Nanobody variants against the YqcG toxin C-terminal domain

The target is a bacterial Toxin YqcG C-terminal domain-containing protein: MECPTNGVAPTTKPKPYSNPRNRPKYAEGQVEKVWENAKQADGKVYDPNTGAELTWDPTKPRTRQWDMGHKPGKKYADLHKDYMDGKITKEEFLREYRDPNKYWPEDWLENQSHKWE

The starting nanobody, numbered sequentially rather than by an antibody scheme, is: DVQLVESGGGLVQPGGSLRLSCAASGRTSSILLMGWFRQAPGKEREFIGAINWKKGLTYYALSEKGRFTISRDNSKNTLYLQMNSLRPEDTAVYYCAAALRGSGSYREFNYWGQGTLVTVSS

The predicted pose of the binder on its target:
């Protein structure tokens, strides 16, 4: 039965969020701020690549309405690696992940159509 | 299959202004986004902003707060970056980049110019 822990080299305690599939939650108000920041002069929001107008009913799940697309820059995998390598603290990691300025709304259908290209 | 050439960099005093240009040639009809980036010595490349090529919609990194303006001239296939109220921390090599339809991820900037140096110093 035994797990032979007494024969194993010392283990490091996993950092919070060590599993890259377990992303932090967005901050309260972050999603709303991303949407507000993306409004053009006409008060509407558009996909940056296609220019297609996006709409949002905030009373329903955001999935299948629009995606939190990352602006050009360090993507989650790279940010997570910096955190795991000790280059940034947990607080810096979360601050970056929860920064509404790092995101823009994207068409969720266009993101799925990537698979064809 | 698109070539990008930046120009307009140089030495400018703090508080000054500078306009960068990026001429695009080749397969320009496939361009989805054009963007500006910069890289200061010892730092990672930084996104400044982008313009949707078809509709002219602009997107900025919020840290610029109205000091920088992106525009385009469709008749010349040229992207511009107007930089005002320049500060020493704006010193960097500035790059023009393009994301083309059908070149992998549509949000990836796969085509880059050579860069133009902007130095803000008294």
């Amino acid at each position: 039965m035994e797990c032979p822990t007494n024969g194993v080299a010392p283990t490091t305690k996993p950092k919070p969020y060590s599993n890259p599939r377990n992303r932090p939650k967005y901050a309260e108000g972050q999603v709303e701020k991303v949407w507000e920041n993306a409004k053009q002069a006409d008060g509407k929001v558009y996909d940056p690549n296609t220019g297609a107008e996006l709409t949002w009913d905030p009373t329903k799940p955001r999935t299948r309405q629009w995606d939190m697309g990352h602006k050009p820059g360090k993507k989650y995998a790279d940010l997570h690696k910096d955190y795991m390598d000790g280059k940034i603290t947990k607080e810096e990691f979360l601050r970056e992940y929860r920064d509404p300025n790092k995101y823009w709304p994207e068409d969720w259908l266009e993101n799925q159509s990537h698979k064809w290209e | 299959d698109v070539q990008l050439v930046e120009s307009g960099g140089g030495l400018v005093q703090p508080g000054g202004s500078l306009r960068l240009s990026c001429a695009a040639s080749g397969r320009t009809s496939s361009i989805l986004l054009m963007g500006w980036f910069r890289q200061a010595p010892g730092k990672e490349r930084e996104f400044i902003g982008a313009i949707n090529w078809k509709k002219g919609l602009t997107y900025y990194a919020l840290s610029e707060k109205g000091r920088f303006t992106i525009s385009r001239d469709n008749s010349k296939n040229t992207l511009y970056l107007q930089m005002n109220s320049l500060r020493p921390e704006d010193t960097a090599v500035y790059y023009c980049a393009a994301a083309l339809r059908g070149s992998g991820s549509y949000r990836e900037f796969n085509y880059w110019g050579q860069g133009t140096l902007v130095t803000v110093s008294s």

All structures and effects on binding described here come from computation, not experiment.

What does L57R+Y59E+R107Y do to predicted binding? It greatly reduces it, so the starting design remains the baseline. Binder L57 and Y59, in CDR2, originally cover target Q40, Y46, P48 and W104, while R107 in CDR3 only grazes the target. The variant cannot be placed reliably, but two new charges plausibly suit that largely nonpolar patch poorly.

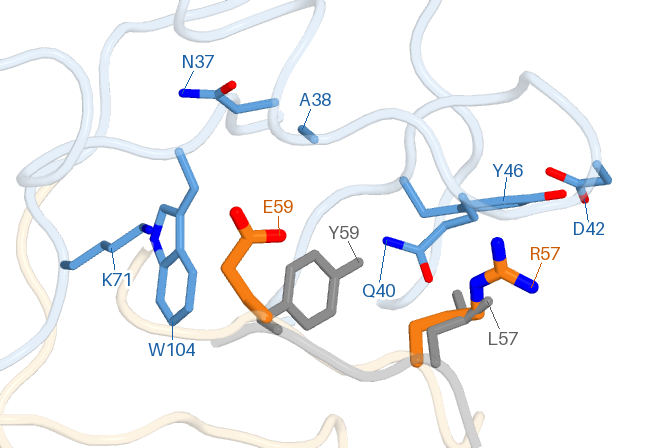
Y59E and L57R near target Q40, Y46 and W104, with old side chains gray, new ones orange and target residues blue. Dashes in these pictures mark polar contacts in a single prediction; the text counts only contacts that most of the models share.

Which way does predicted binding move with L32N+L33Q+N52F? Sharply downward, and the mutations are dropped. In the baseline, binder L33 rests on target P48 and N49, binder N52 hydrogen-bonds to their backbone, and binder L32 brushes N49. No dependable pose emerges, though a phenylalanine side chain could not make those bonds.

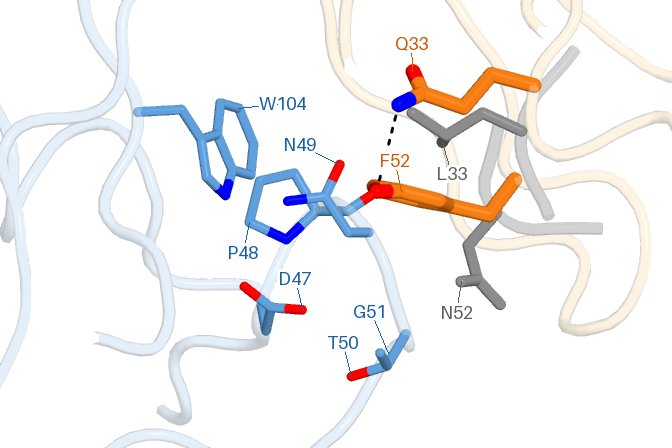
N52F and L33Q beside target P48 and N49.

In the model, does K55Q+L57N+S105T tighten or loosen the complex? Neither appreciably, so the baseline stays. Binder Q55 keeps lysine's hydrogen bond to the target G51 backbone, N57 holds target Q40 but loses Y46, and position 105 still makes no lasting contact. These sites appear to tolerate neutral polar residues.

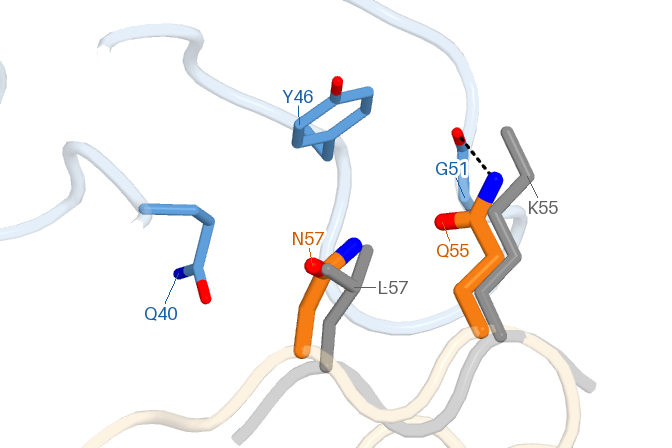
L57N and K55Q with target Q40, Y46 and G51.

What is the predicted consequence of L33W+L57Y+G104Q? Much weaker binding, and nothing is kept. Both binder leucines touch the target in the baseline, whereas G104 has no stable partner. Tryptophan may be too bulky against target P48 and N49, but without a trustworthy pose that is only an inference.

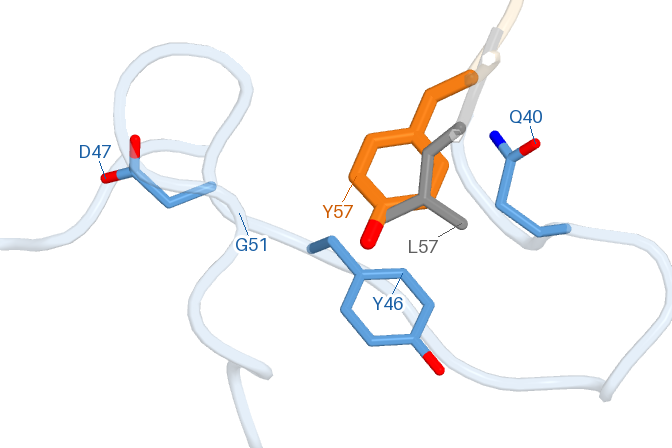
L57Y near target Q40 and Y46.

Where does computed binding go with L32I+Y106L+R107E? It stays roughly flat, and the baseline stands. Binder I32 settles against target N49, and L106 keeps target N49 while trading E110 for H114. Binder E107 brings a negative charge close to target E106, a likely penalty that the new packing may offset.

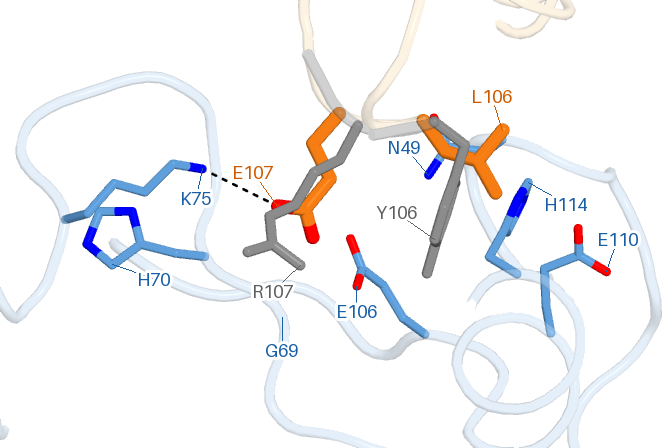
Y106L and R107E among target N49, E106, E110 and H114.

Does A50V+Y59W+R107H tighten or loosen the modelled complex? It tightens it, and this variant becomes the baseline. Binder W59 gives up tyrosine's hydrogen bond to the target Y46 backbone, but its larger ring spreads across target Y46, D47, P48 and W104. Binder H107 hydrogen-bonds to target N49, W104 and E106, where arginine made only glancing contact, and V50 reaches target W104. Any of the three could contribute.

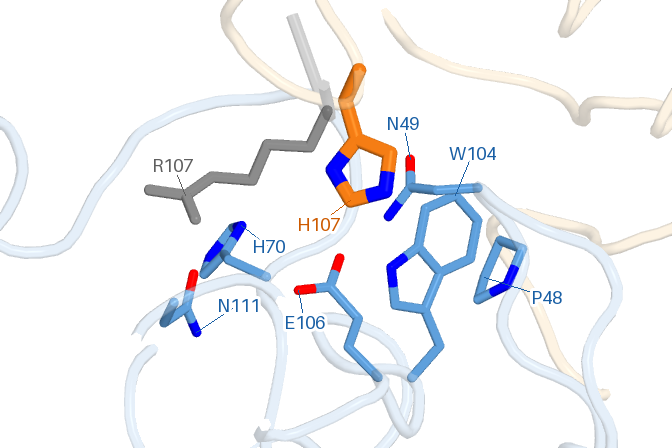
R107H with target N49, W104 and E106.

How does L57Y+A99N+H107R affect predicted binding? It is about unaltered, so the round 6 baseline holds. Binder Y57 keeps leucine's partners, N99 in CDR3 skims target N49, and R107 loses histidine's hydrogen bonds. Other contacts come and go, without clearly explaining the level result. Tyrosine at 57 seems tolerable, which points suspicion toward L33W in round 4.

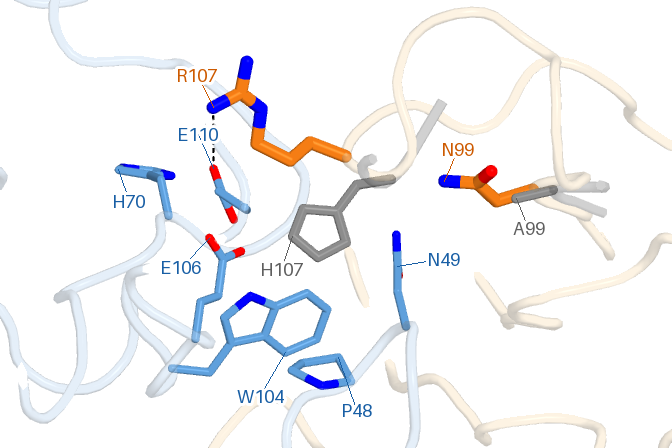
H107R and A99N near target N49 and E106.

In which direction does K55I+W59T+H107L shift expected binding? Steeply downward, and the baseline is retained. Of tryptophan's four target partners, binder T59 keeps only W104. Binder I55 loses the bond to target G51, and L107 forfeits all of histidine's hydrogen bonds. Lost aromatic coverage and lost polar contacts probably both matter.

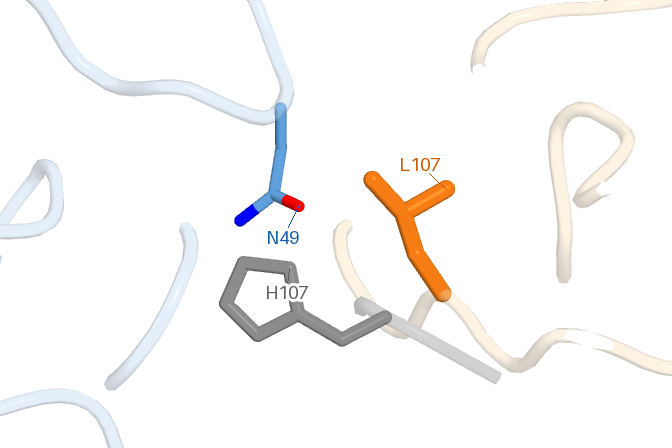
H107L beside target N49, with the old binder laid onto the new pose.

Is the modelled complex tighter or looser with L57I+T58Y+Y106E? Far looser, so the variant is set aside. Binder positions 57 and 58 keep their contacts, but E106 loses tyrosine's packing against target N49 and E110, and binder backbone bonds to target K71 disappear. Glutamate may be unwelcome near the acidic target E110.

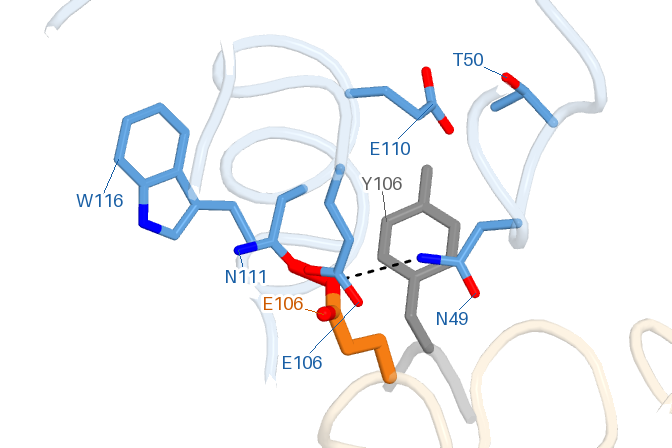
Binder Y106E near target N49, E106 and E110.

What follows for predicted binding from L32T+K55D+Y106R? A large reduction, leaving the baseline unchanged. The replaced binder residues touch target N49, G51 and E110. The variant has no reliable pose, so contacts cannot show which mutation is responsible.

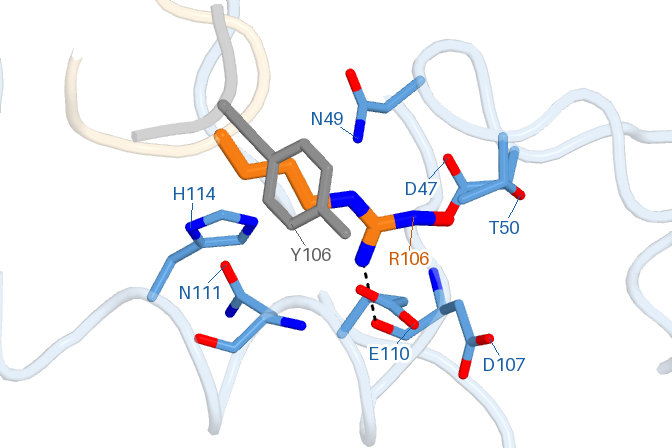
Y106R with target N49, D107 and E110.

Which way does T58R+Y106T+F109Y move computed binding? Downward, and it is not carried forward. Binder R58 still bonds to target Q40 through its own backbone, and Y109 still lies on target P72. Binder T106 gains a hydrogen bond to target N49 but leaves E110, while bonds to target P48 and K71 vanish elsewhere. Those losses may outweigh the gain.

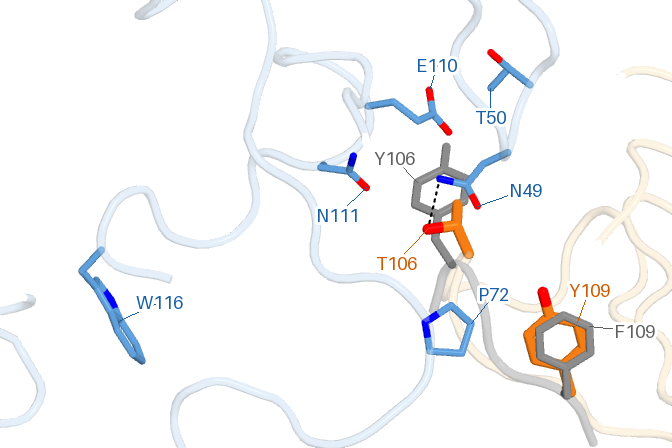
Y106T and F109Y with target N49, P72 and E110.

In the model, does V50A+A99N+H107R tighten or loosen the complex? It tightens it, giving a new baseline. Binder R107 now forms salt bridges with target D47 and E106 and a hydrogen bond to N111, a good chemical match for this acidic spot. Binder A50 still touches target W104, L33 gains target P48 and W104, and N99 only brushes target N49. The round 7 variant differs solely in having V50 and Y57, so the smaller A50, L57 or both may let arginine settle in.

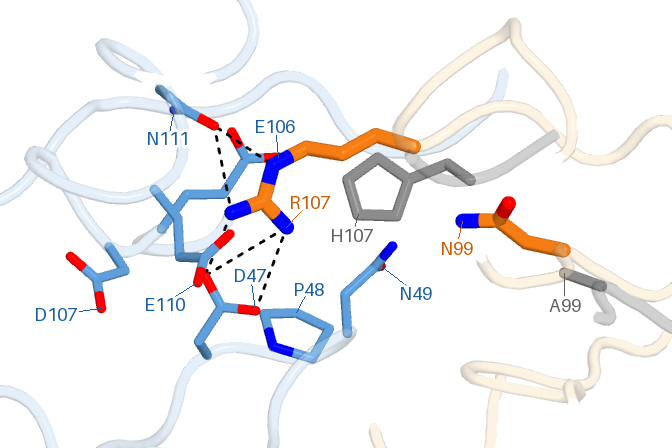
H107R and A99N among target D47, N49, E106 and N111.

What does W53L+W59Y+Y106F mean for predicted binding? It is greatly reduced, and the round 12 baseline stays. Binder Y59 regains its bond to the target Y46 backbone but covers less than tryptophan. In this baseline, binder Y106 hydrogen-bonds to target E110 and leans on H114; phenylalanine, lacking the hydroxyl, lies against target E106 instead. Binder position 53 has no persistent contact, though it could shape its loop.

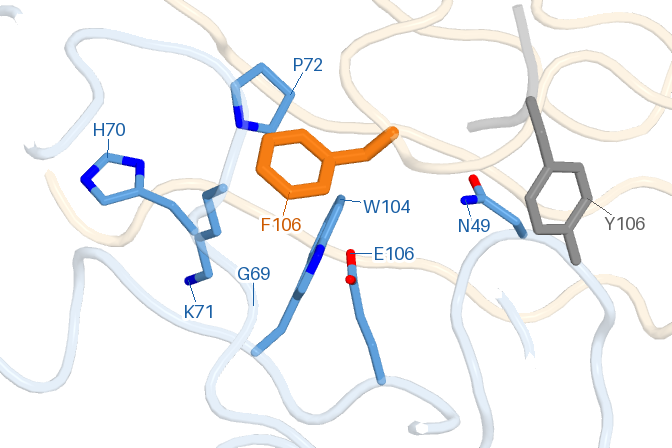
Binder Y106F near target N49, W104 and E106, with the old binder laid onto the new pose.

Where does expected binding go with N52L+L57I+S105Y? A long way down, so the baseline remains. Binder L52 touches target G51 but cannot reproduce asparagine's bonds to the target P48 and N49 backbone, the likeliest cost. Binder I57 keeps leucine's partners, and Y105 merely grazes target S113 and W116.

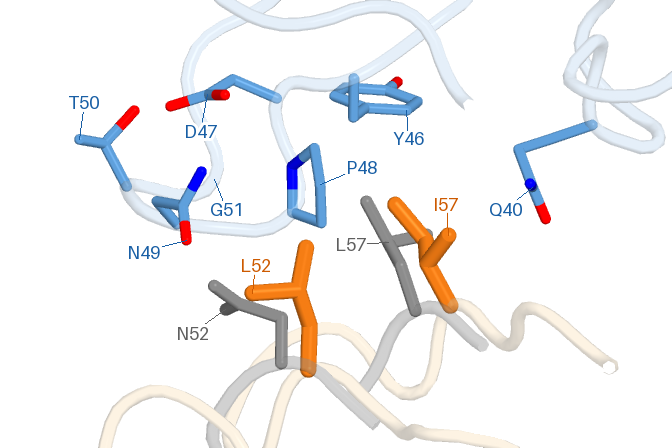
N52L and L57I with target Q40, Y46, P48, N49 and G51.

Does L33R+T58S+F109W make the modelled complex tighter or looser? Much looser, and the mutations are discarded. Binder R33 leaves target P48 and W104 to hydrogen-bond with N49, W109 nearly loses target P72, and the pose shifts. Binder S58 retains the backbone bond to target Q40. A long, charged side chain probably fits leucine's nonpolar site badly, though the bulkier W109 may share the blame.

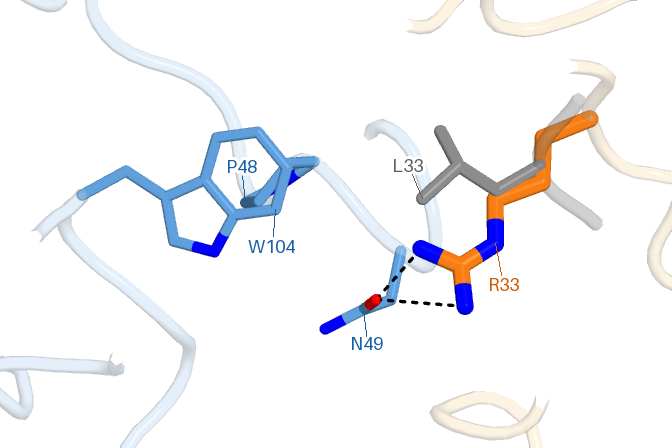
L33R beside target P48, N49 and W104.

What is the computed effect of G104N+Y106R+R107K? Reduced binding, so the baseline holds. Binder K107 keeps the bond to target N111 but loses both salt bridges, suggesting that arginine's broad guanidinium group offers more than charge alone. Binder R106 also exchanges target E110 and H114 for W116, while N104 finds no steady partner.

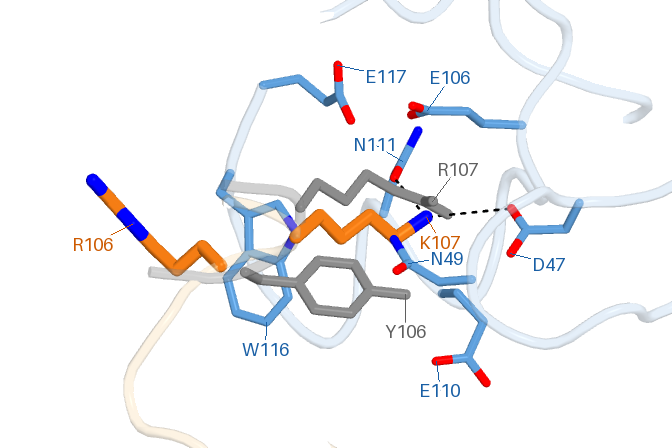
R107K and Y106R among target D47, E106, E110, N111 and W116.

Which direction does predicted binding take with L33I+K55F+L57I? Strongly downward, and the baseline is kept. Binder I33 holds target P48 but loses W104, F55 loses the bond to target G51, and L32 slips off target N49. Binder I57 preserves its contacts, yet every variant containing it fares far worse, so a hidden cost is possible. The contact changes only partly explain so large a drop.

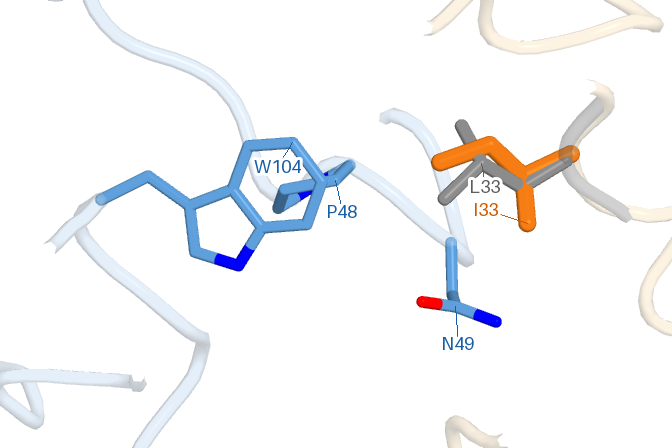
L33I with target P48, N49 and W104.

The best design overall comes from round 12. It differs from the start by Y59W+A99N and is predicted to bind far better: DVQLVESGGGLVQPGGSLRLSCAASGRTSSILLMGWFRQAPGKEREFIGAINWKKGLTWYALSEKGRFTISRDNSKNTLYLQMNSLRPEDTAVYYCAANLRGSGSYREFNYWGQGTLVTVSS

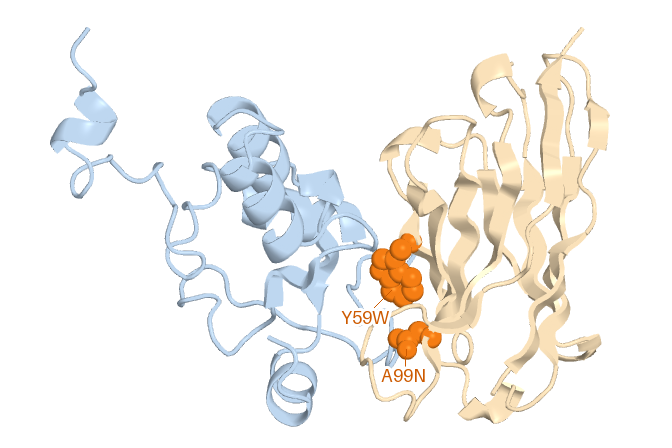
The whole final complex, with the target pale blue, the binder pale orange and side chains that differ from the start as orange spheres.

The predictions favor a binder that covers the target's Y46 to G51 loop and W104 while complementing the nearby acids. On the binder, that means a broad aromatic tryptophan at 59, leucine at 33 against target P48 and W104, and asparagine at 52 to bond with the loop's backbone. In CDR3 they favor arginine at 107, bridging target D47 and E106, and tyrosine at 106, reaching target E110 and H114. Binder N99 accompanies this arrangement with little direct contact. Lysine or glutamine at binder 55 supplies the bond to target G51, binder L57 covers target Q40 and Y46, and binder F37, F47 and F109 surround target P72.

The predictions disfavor variants with bulky or polar replacements at binder 33, hydrophobic residues at 52 or 55, small or acidic residues at 59, or a charge at 106. Because every round changes several residues together, these preferences are inferences from combinations.